# Minibinder substitutions against an extracellular globin

The target was the extracellular globin of Dendryphion nanum.

Target sequence: MKCSIFLYFLPLLQARGYPVHQTFALPTTLLTFASLWAGDIGQVTRFLDQAESISPEDFVARATTALAFQLDEFQFKNSLDGFIGQDPLLRAANQTLIGDGTLDMVVDLLEELVKKGKEGIENVKRINEVRCNRILPAVDVYFNAVTASDASFRRLVAARADGCFPRV

Starting binder: MRGRRRYLKVMRRLGKSDDNRPVFREMAEAYSEMLDILSQVDVDNPDLRDLRQDVAETVEYFRELLAE

This is the structural model for those sequences.
């Protein structure tokens, strides 16, 4: 398995023009970027879970913070894509996240929450619907690709909001 | 980077409050680590060069934002 980590990524790196003789720690680098992305996801999840209980005077500040973390996700995804974005196993996940505009939709819905405050609270359900059903399953594909590269890596979790789970 | 202008506008708004400085320090550290990693890759790939440039500009923006 250790040799297969580099064999899995070598064709993608060659296609992007990376020197194949490099010995940097690619699996650890990928894990770092994916872990940062998971952190952003968790911050947005935390806001979505708390949104209905946040006081009106705090809501816009909290929504603005969530929007900042949501926008930050693009940077860490882009960093992964710089190394593994052409992997055929990730093509459908990238189509979902970028090509279909699901990440942009969450940004737009969060911006409405910033503008409207709690008057826009119905957007929380819409954000959860697209995250739960489309975005987070696509993120799981990215995270699984990264953590499968080394048997010592723990699973990386794209934290789901409570709104992802059906009520009894 | 997609949404970079929107991102920087949001960060500037958040940076006006001292309550957010610990979050920005953590983000600046994360971006600096990412820049160090990207700088170690010898690349003639325009996409990765553009990514490295965007990260470097973001590090500089956070440095300026956190300056006293």
């Amino acid at each position: 398995m250790k040799c297969s980590i580099f064999l899995y990524f070598l064709p993608l790196l060659q296609a992007r023009g990376y020197p194949v003789h490099q010995t940097f720690a690619l699996p650890t680098t990928l894990l770092t970027f994916a872990s940062l992305w998971a952190g952003d996801i968790g911050q947005v999840t935390r806001f979505l879970d708390q949104a209905e209980s946040i006081s009106p005077e705090d809501f816009v500040a909290r929504a603005t913070t969530a929007l900042a973390f949501q926008l930050d996700e693009f940077q860490f995804k882009n960093s992964l894509d710089g190394f593994i974005g052409q992997d055929p196993l990730l093509r459908a996940a990238n189509q979902t996240l970028i090509g279909d505009g699901t990440l942009d939709m969450v940004v737009d819905l969060l911006e409405e929450l910033v503008k409207k405050g709690k008057e826009g609270i119905e957007n929380v359900k819409r954000i959860n619907e697209v995250r739960c059903n489309r975005i987070l399953p696509a993120v799981d594909v990215y995270f699984n690709a990264v953590t499968a590269s080394d048997a010592s890596f723990r699973r990386l979790v794209a934290a789901r909001a409570d709104g992802c789970f059906p009520r009894v | 980077m997609r949404g970079r202008r929107r991102y920087l506008k949001v960060m500037r708004r958040l940076g006006k409050s001292d309550d957010n400085r610990p979050v920005f320090r953590e983000m600046a550290e994360a971006y600096s680590e990412m820049l160090d990693i990207l700088s170690q890759v010898d690349v003639d790939n325009p996409d990765l060069r553009d990514l490295r440039q965007d990260v470097a500009e973001t590090v500089e923006y956070f440095r300026e934002l956190l300056a006293e």

All structures and outcomes below were computed predictions about the binding interface, not measurements.

## 1. Arg2Gln/Leu14Ala/Leu51Lys

The starting binder, the first template, could not be placed reliably on the target, so its Arg2 (loop), Leu14 (helix 1) and Leu51 (helix 3) had no assignable contacts. Predicted binding deteriorated after these substitutions. The variant's placement was also uncertain, leaving no structural explanation.

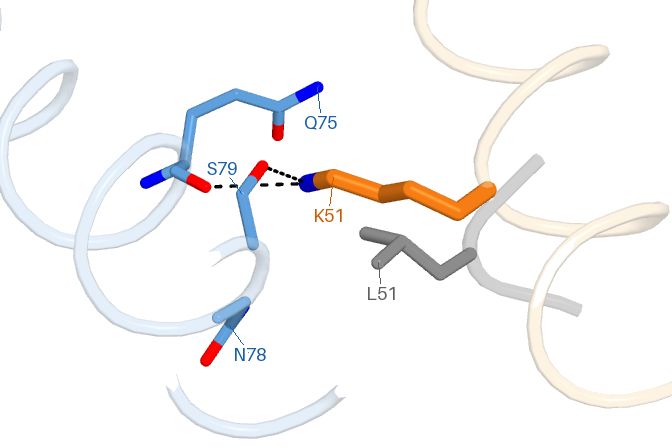
Leu51Lys with target Gln75, Asn78 and Ser79, showing the old side chain in gray, the new one in orange and target residues in blue. Dashes in these pictures mark polar contacts in a single prediction; the text counts only contacts that most of the models share.

## 2. Tyr7Phe

Binder Tyr7, in helix 1, likewise had no known partners. All told, the Tyr7Phe variant was predicted to bind more strongly, and it became the template. The binder now took up a defined position, with Phe7 against target Leu71 and Asp72. Dropping the hydroxyl may have made the ring easier to bury.

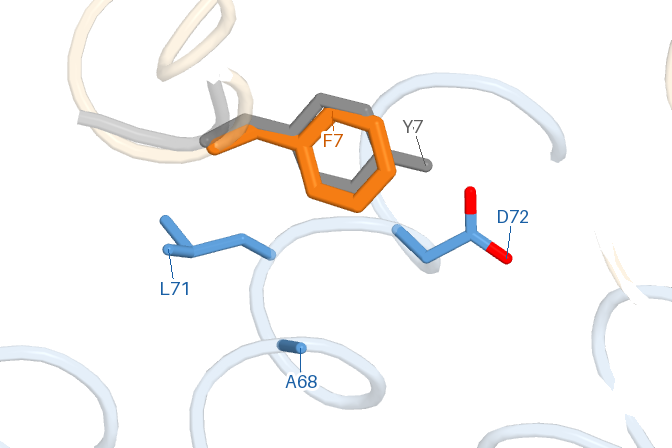
Tyr7Phe with target Ala68, Leu71 and Asp72.

## 3. Tyr31His/Ile37Leu

In binder helix 2, Tyr31 hydrogen-bonded to target Asp72 and lay against it and Gln75, while Ile37 touched target Phe24, Thr29, Thr32 and Phe33. With both substitutions, modelled binding came out far stronger, and the pair was carried forward.

His31 kept the hydrogen bond and the Gln75 contact, and Leu37 kept all but Phe24. The backbone of binder Asp42 gained a hydrogen bond to target Gln22, while binder Asp47 lost a salt bridge to target Arg16. The helix may have seated better, though neither substitution was tested alone.

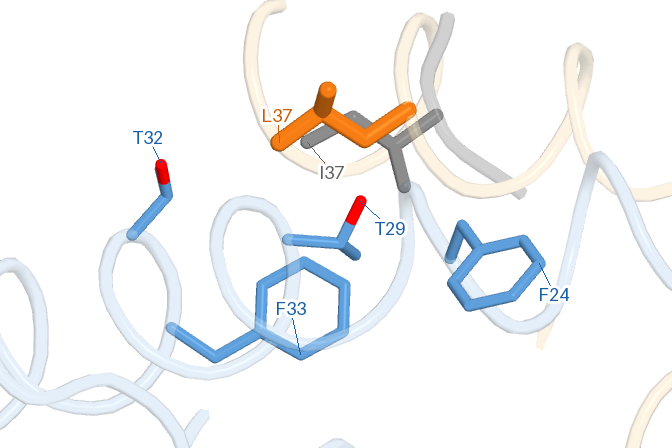
Ile37Leu with target Phe24, Thr29, Thr32 and Phe33.

## 4. Met1Lys/Leu38Tyr

Binder Met1 rested on target Phe74 and Gln75, and Leu38, in helix 2, on target Phe33 and Phe83. The substitutions produced weaker predicted binding. Lys1 only grazed target Asn78. Tyr38 kept its partners and hydrogen-bonded to target Ser79, which lost its contact with binder Leu51. Lost packing may have outweighed the new bond.

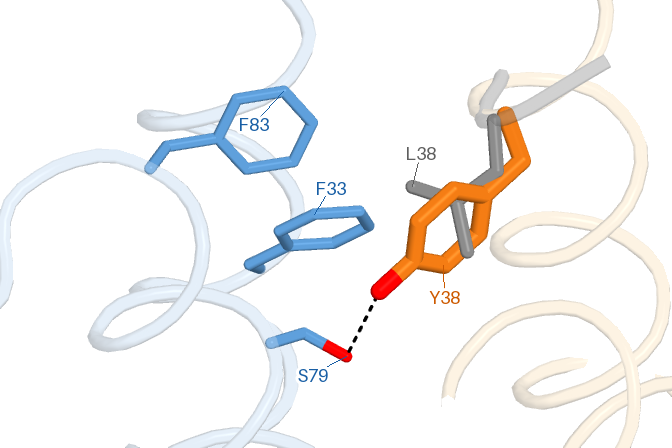
Leu38Tyr with target Phe33, Ser79 and Phe83.

## 5. Arg2Lys/Glu33Pro/Leu48Val

Binder Arg2 touched target Phe74 and Ile98 and formed a salt bridge with Asp104. Glu33 (helix 2) met target Thr32, and Leu48 (helix 3) met target Tyr18, Gly82 and Phe83. In the variant, predicted recognition of the target was far poorer than in the template.

Lys2 preserved the arginine's contacts, but Pro33 had no stable partner and Val48 retained only Tyr18. A helix-disrupting proline and a shorter side chain at 48 were both plausible causes.

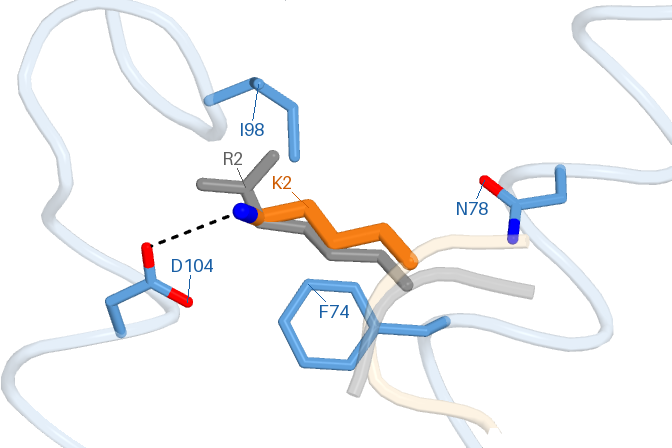
Arg2Lys with target Phe74, Ile98 and Asp104.

## 6. Arg4Gln

Binder Arg4, in helix 1, made no lasting contact with the target. Introducing Arg4Gln compromised the computed affinity. Gln4 brushed target Gln75, and binder Met1 shifted from target Phe74 and Gln75 to Asn78. The contacts at position 4 did not themselves explain the loss.

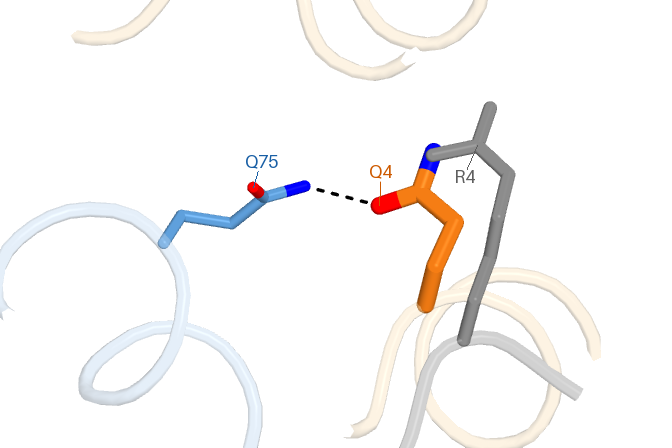
Arg4Gln with target Gln75.

## 7. Ala30Met

Binder Ala30, in helix 2, sat against target Leu36. Predicted binding deteriorated after Ala30Met. The methionine additionally reached target Phe76, while binder Met1 lost target Phe74. There may have been too little room to hold a long side chain comfortably.

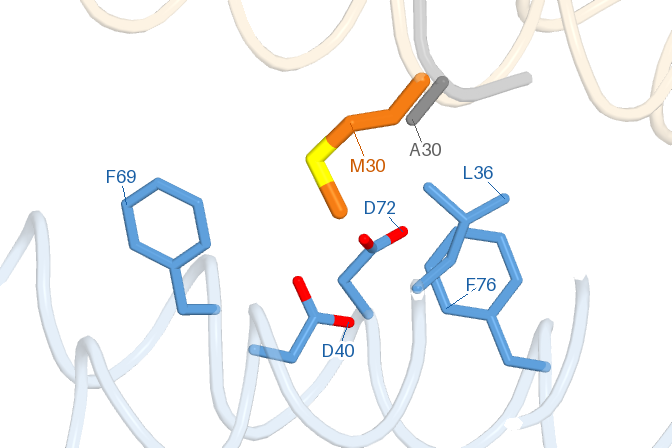
Ala30Met with target Leu36, Asp40 and Phe76.

## 8. Thr58Val

Binder Thr58, in helix 3, only skimmed target Gln75. Overall, the Thr58Val variant was predicted to bind more weakly. Val58 made the same marginal contact, binder Asp47 regained its salt bridge to target Arg16, and binder Met1 lost target Phe74. These shifts offered no clear explanation.

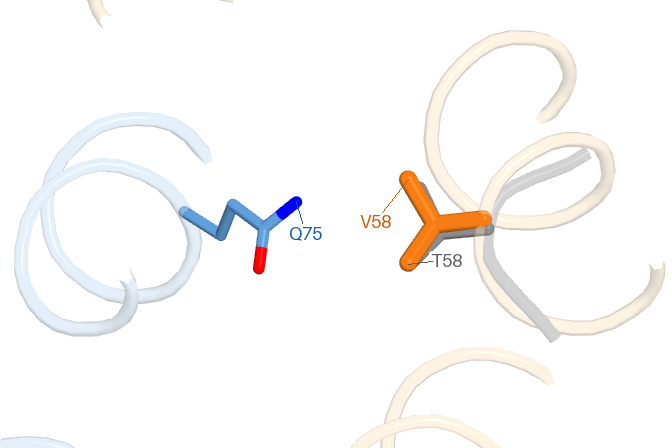
Thr58Val with target Gln75.

## 9. Val23Ala

Binder Val23, in helix 2, packed against target Thr65 and Phe69. With Val23Ala, modelled binding came out far weaker than for the template. Ala23 kept only Phe69, although binder Asn20 gained a hydrogen bond to target Thr65. Valine's methyl groups probably filled space in a way the polar bond could not replace.

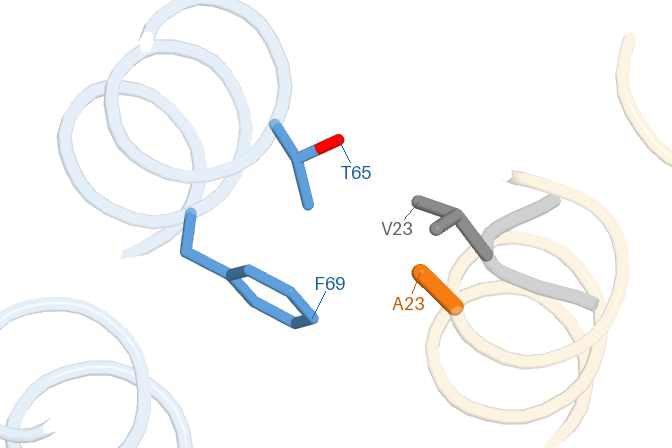
Val23Ala with target Thr65 and Phe69.

## 10. Arg6His/Asp42His

Binder Arg6, in helix 1, lay along target Leu71 and Val107 and formed salt bridges with Asp108 and Glu111. The backbone of binder loop residue Asp42 hydrogen-bonded to target Gln22. The pair of substitutions produced much weaker predicted binding.

His6 touched target Leu71 and hydrogen-bonded to Glu111, but the salt bridges were gone. His42 merely grazed target Pro19 and Gln22. A short, mostly neutral histidine probably suited the acidic patch poorly, though the lost backbone bond may also have mattered.

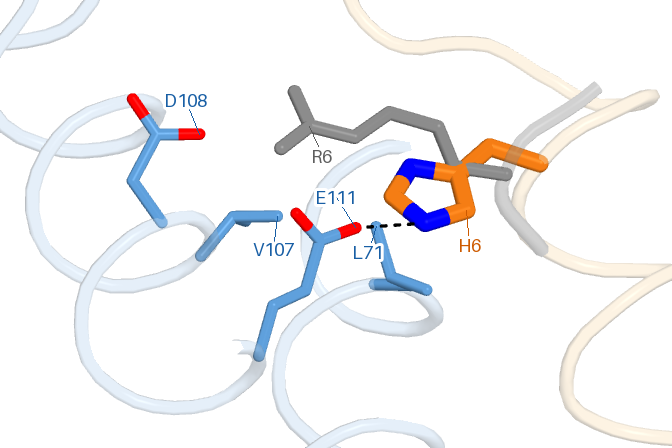
Arg6His with target Leu71, Val107, Asp108 and Glu111.

## 11. Arg13Tyr/Met27Phe/Val55Thr

Binder Arg13 (helix 1) touched target Thr64, Met27 (helix 2) touched target Ala68, Phe69 and Asp72, and Val55 (helix 3) touched target Gln75. Predicted recognition improved in this variant, which became the template.

Tyr13 and Phe27 kept their predecessors' partners, while Thr55 had no persistent contact. Binder Asn45 gained a hydrogen bond to the backbone of target Gly82. The rigid rings may have covered the same surface more snugly, but no single substitution could be credited.

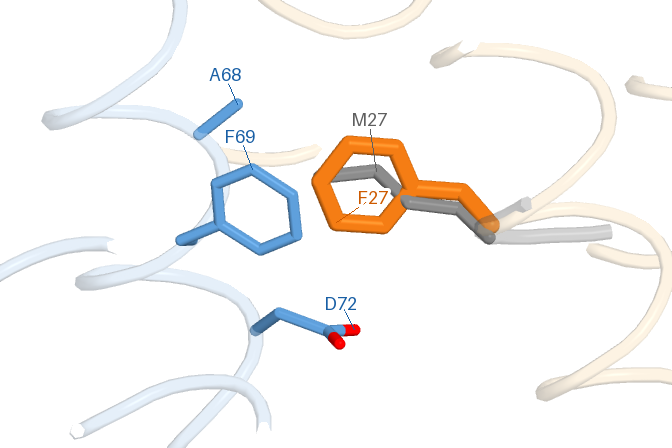
Met27Phe with target Ala68, Phe69 and Asp72.

## 12. Leu14Phe

Binder Leu14 made only glancing contact with target Thr64, Thr65 and Ala68. Introduced into the template, Leu14Phe severely compromised the expected affinity. Phe14 pressed against target Thr65, Ala68 and Phe69, and binder Asn45 lost its bond to target Gly82. The ring may have crowded a patch already occupied by binder Val23 and Phe27.

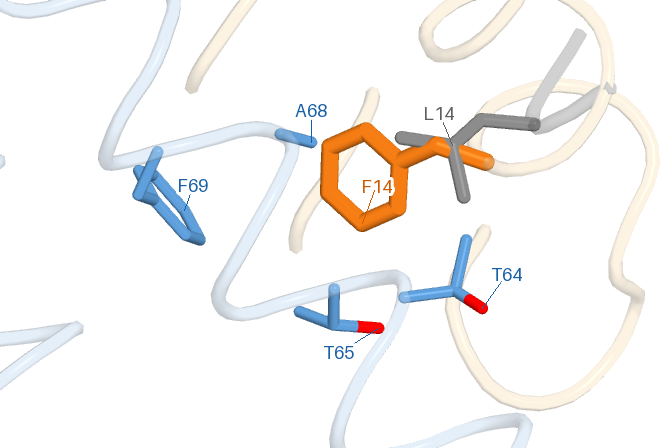
Leu14Phe with target Thr64, Thr65, Ala68 and Phe69.

## 13. Met1Gln/Arg6Ile/Leu48Ser

Binder Met1 now touched target Asn78, Arg6 engaged target Leu71, Asp108 and Glu111, and Leu48 covered target Gly82 and Phe83. Predicted binding deteriorated sharply after the substitutions.

Gln1 had no stable contact, Ile6 met target Leu71 and Glu111 without salt bridges, and Ser48 only brushed target Tyr18. Binder Arg2 left its usual partners for target Asp108 and Glu111. That exchange apparently could not offset the combined loss of charge and nonpolar packing.

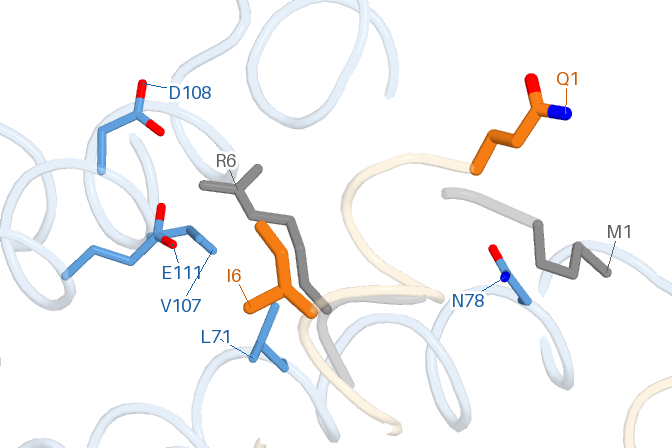
Arg6Ile and Met1Gln with target Leu71, Asn78, Asp108 and Glu111.

## 14. Val10Ile/Phe27Met/Val41Ala

Binder Val10 (helix 1) rested on target Leu67 and Ala68, Phe27 on target Ala68, Phe69 and Asp72, and Val41 (loop) on target Gln22 and Phe83. All told, the variant was predicted to bind far more weakly.

Ile10 added target Thr64, but Met27 lost Asp72 and Ala41 lost Gln22. Thinner packing at 27 and 41, or crowding at 10, could have been responsible.

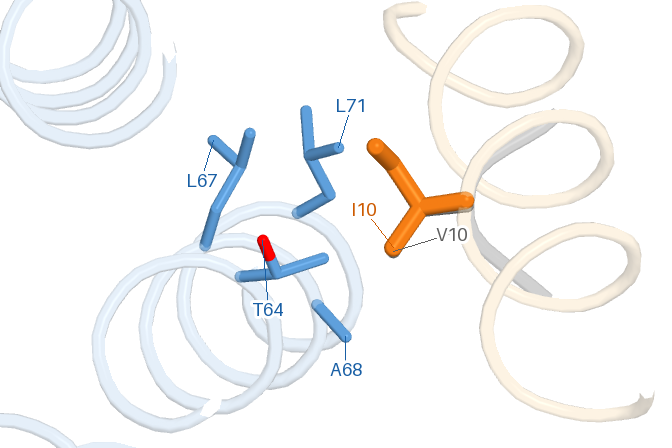
Val10Ile with target Thr64, Leu67 and Ala68.

## 15. Phe27Ser/Ala30Lys/Val41Tyr

Binder Phe27 and Val41 had the same starting contacts as in trial 14, and Ala30 lightly touched target Leu36 and Phe76. With these substitutions, computed binding came out far weaker than for the template.

Lys30 formed salt bridges with target Asp40 and Asp72, and Tyr41 added target Leu26 and a hydrogen bond to Thr29. Ser27, however, scarcely reached target Asp72. The new polar bonds probably did not repay the cost of removing the ring or accommodating larger residues.

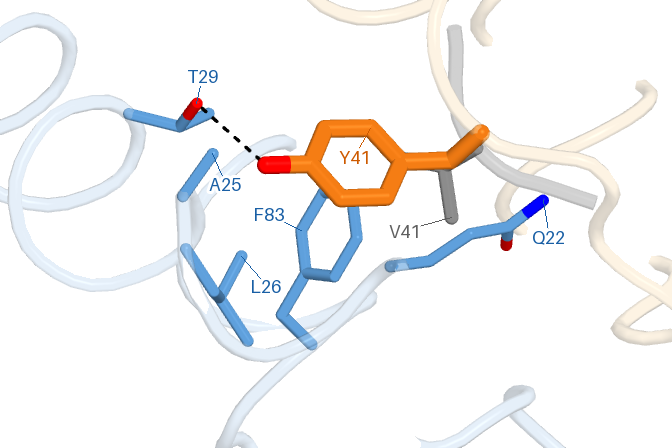
Val41Tyr with target Gln22, Leu26, Thr29 and Phe83.

## 16. Met1Ala/Val43Ile/Leu48Ser

Binder Met1 touched target Asn78, loop residue Val43 had no regular partner, and Leu48 covered target Gly82 and Phe83. The substitutions produced weaker predicted binding. Ile43 reached target Leu26 and Phe83, while Ala1 and Ser48 made only faint contacts. Isoleucine may have partly replaced the leucine's cover of Phe83, although its effect was not isolated.

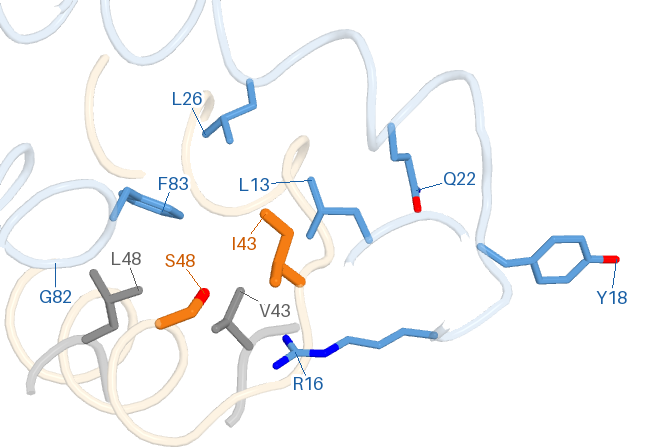
Val43Ile and Leu48Ser with target Tyr18, Leu26, Gly82 and Phe83.

## 17. Val23Pro/Ala30Ser/Leu37Pro

Along binder helix 2, Val23 touched target Phe69, Ala30 grazed target Leu36 and Phe76, and Leu37 lay on target Thr29, Thr32 and Phe33. Predicted recognition by the variant was far poorer than by the template. The binder could no longer be placed reliably, probably because the prolines disrupted its main contact helix.

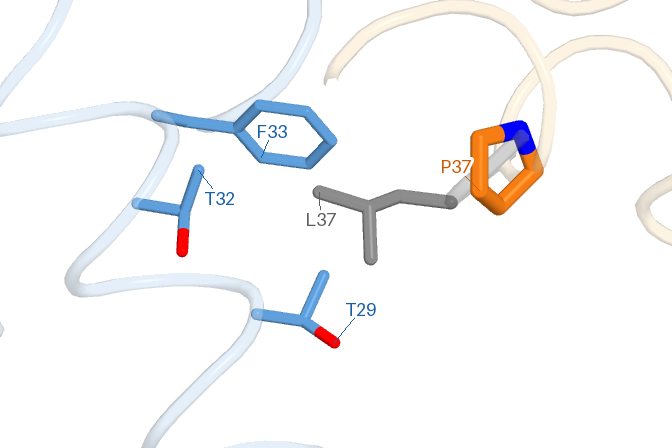
Leu37Pro, with the variant overlaid on the template's pose, beside target Thr29, Thr32 and Phe33.

## The best design and what the target wants

The best design came from trial 11 and carried Tyr7Phe/Arg13Tyr/Met27Phe/Tyr31His/Ile37Leu/Val55Thr. It was predicted to bind far better than the start, with a confidently modelled interface.

Final binder: MRGRRRFLKVMRYLGKSDDNRPVFREFAEAHSEMLDLLSQVDVDNPDLRDLRQDTAETVEYFRELLAE

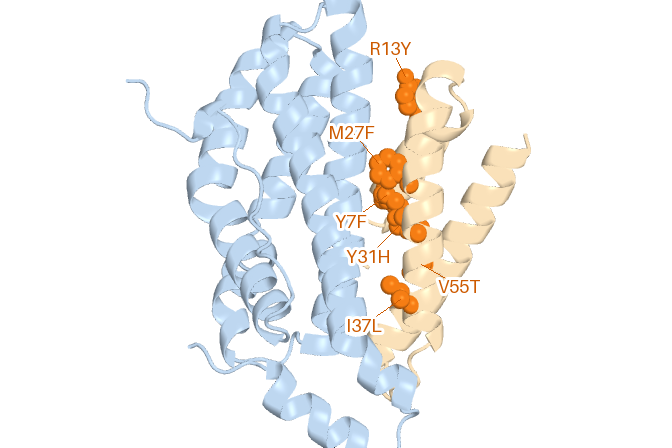
The final complex, with the target in pale blue, the binder in pale orange and side chains that differ from the start as orange spheres.

The predictions favored a largely nonpolar face on binder helices 1 and 2. Phe7, Val10, Val23 and Phe27 covered the target stretch from Leu67 to Asp72, while Met34, Leu37 and Leu38 gathered around target Phe33. Binder Val41 and Leu48 covered target Phe83. Single substitutions supported phenylalanine over tyrosine at 7 and valine over alanine at 23. The case for rings at 13 and 27 and leucines at 37 and 48 rested on combined changes.

The favored polar contacts were long, positive side chains at binder positions 2 and 6, facing target Asp104, Asp108 and Glu111, and hydrogen bonds from His31 to target Asp72 and from Asn45 to target Gly82.

The predictions disfavored extra bulk at binder positions 14 and 30, as well as variants that put proline in helix 2, removed Arg6 or shortened Leu48. They generally favored preserving snug existing packing over adding new contacts at its expense.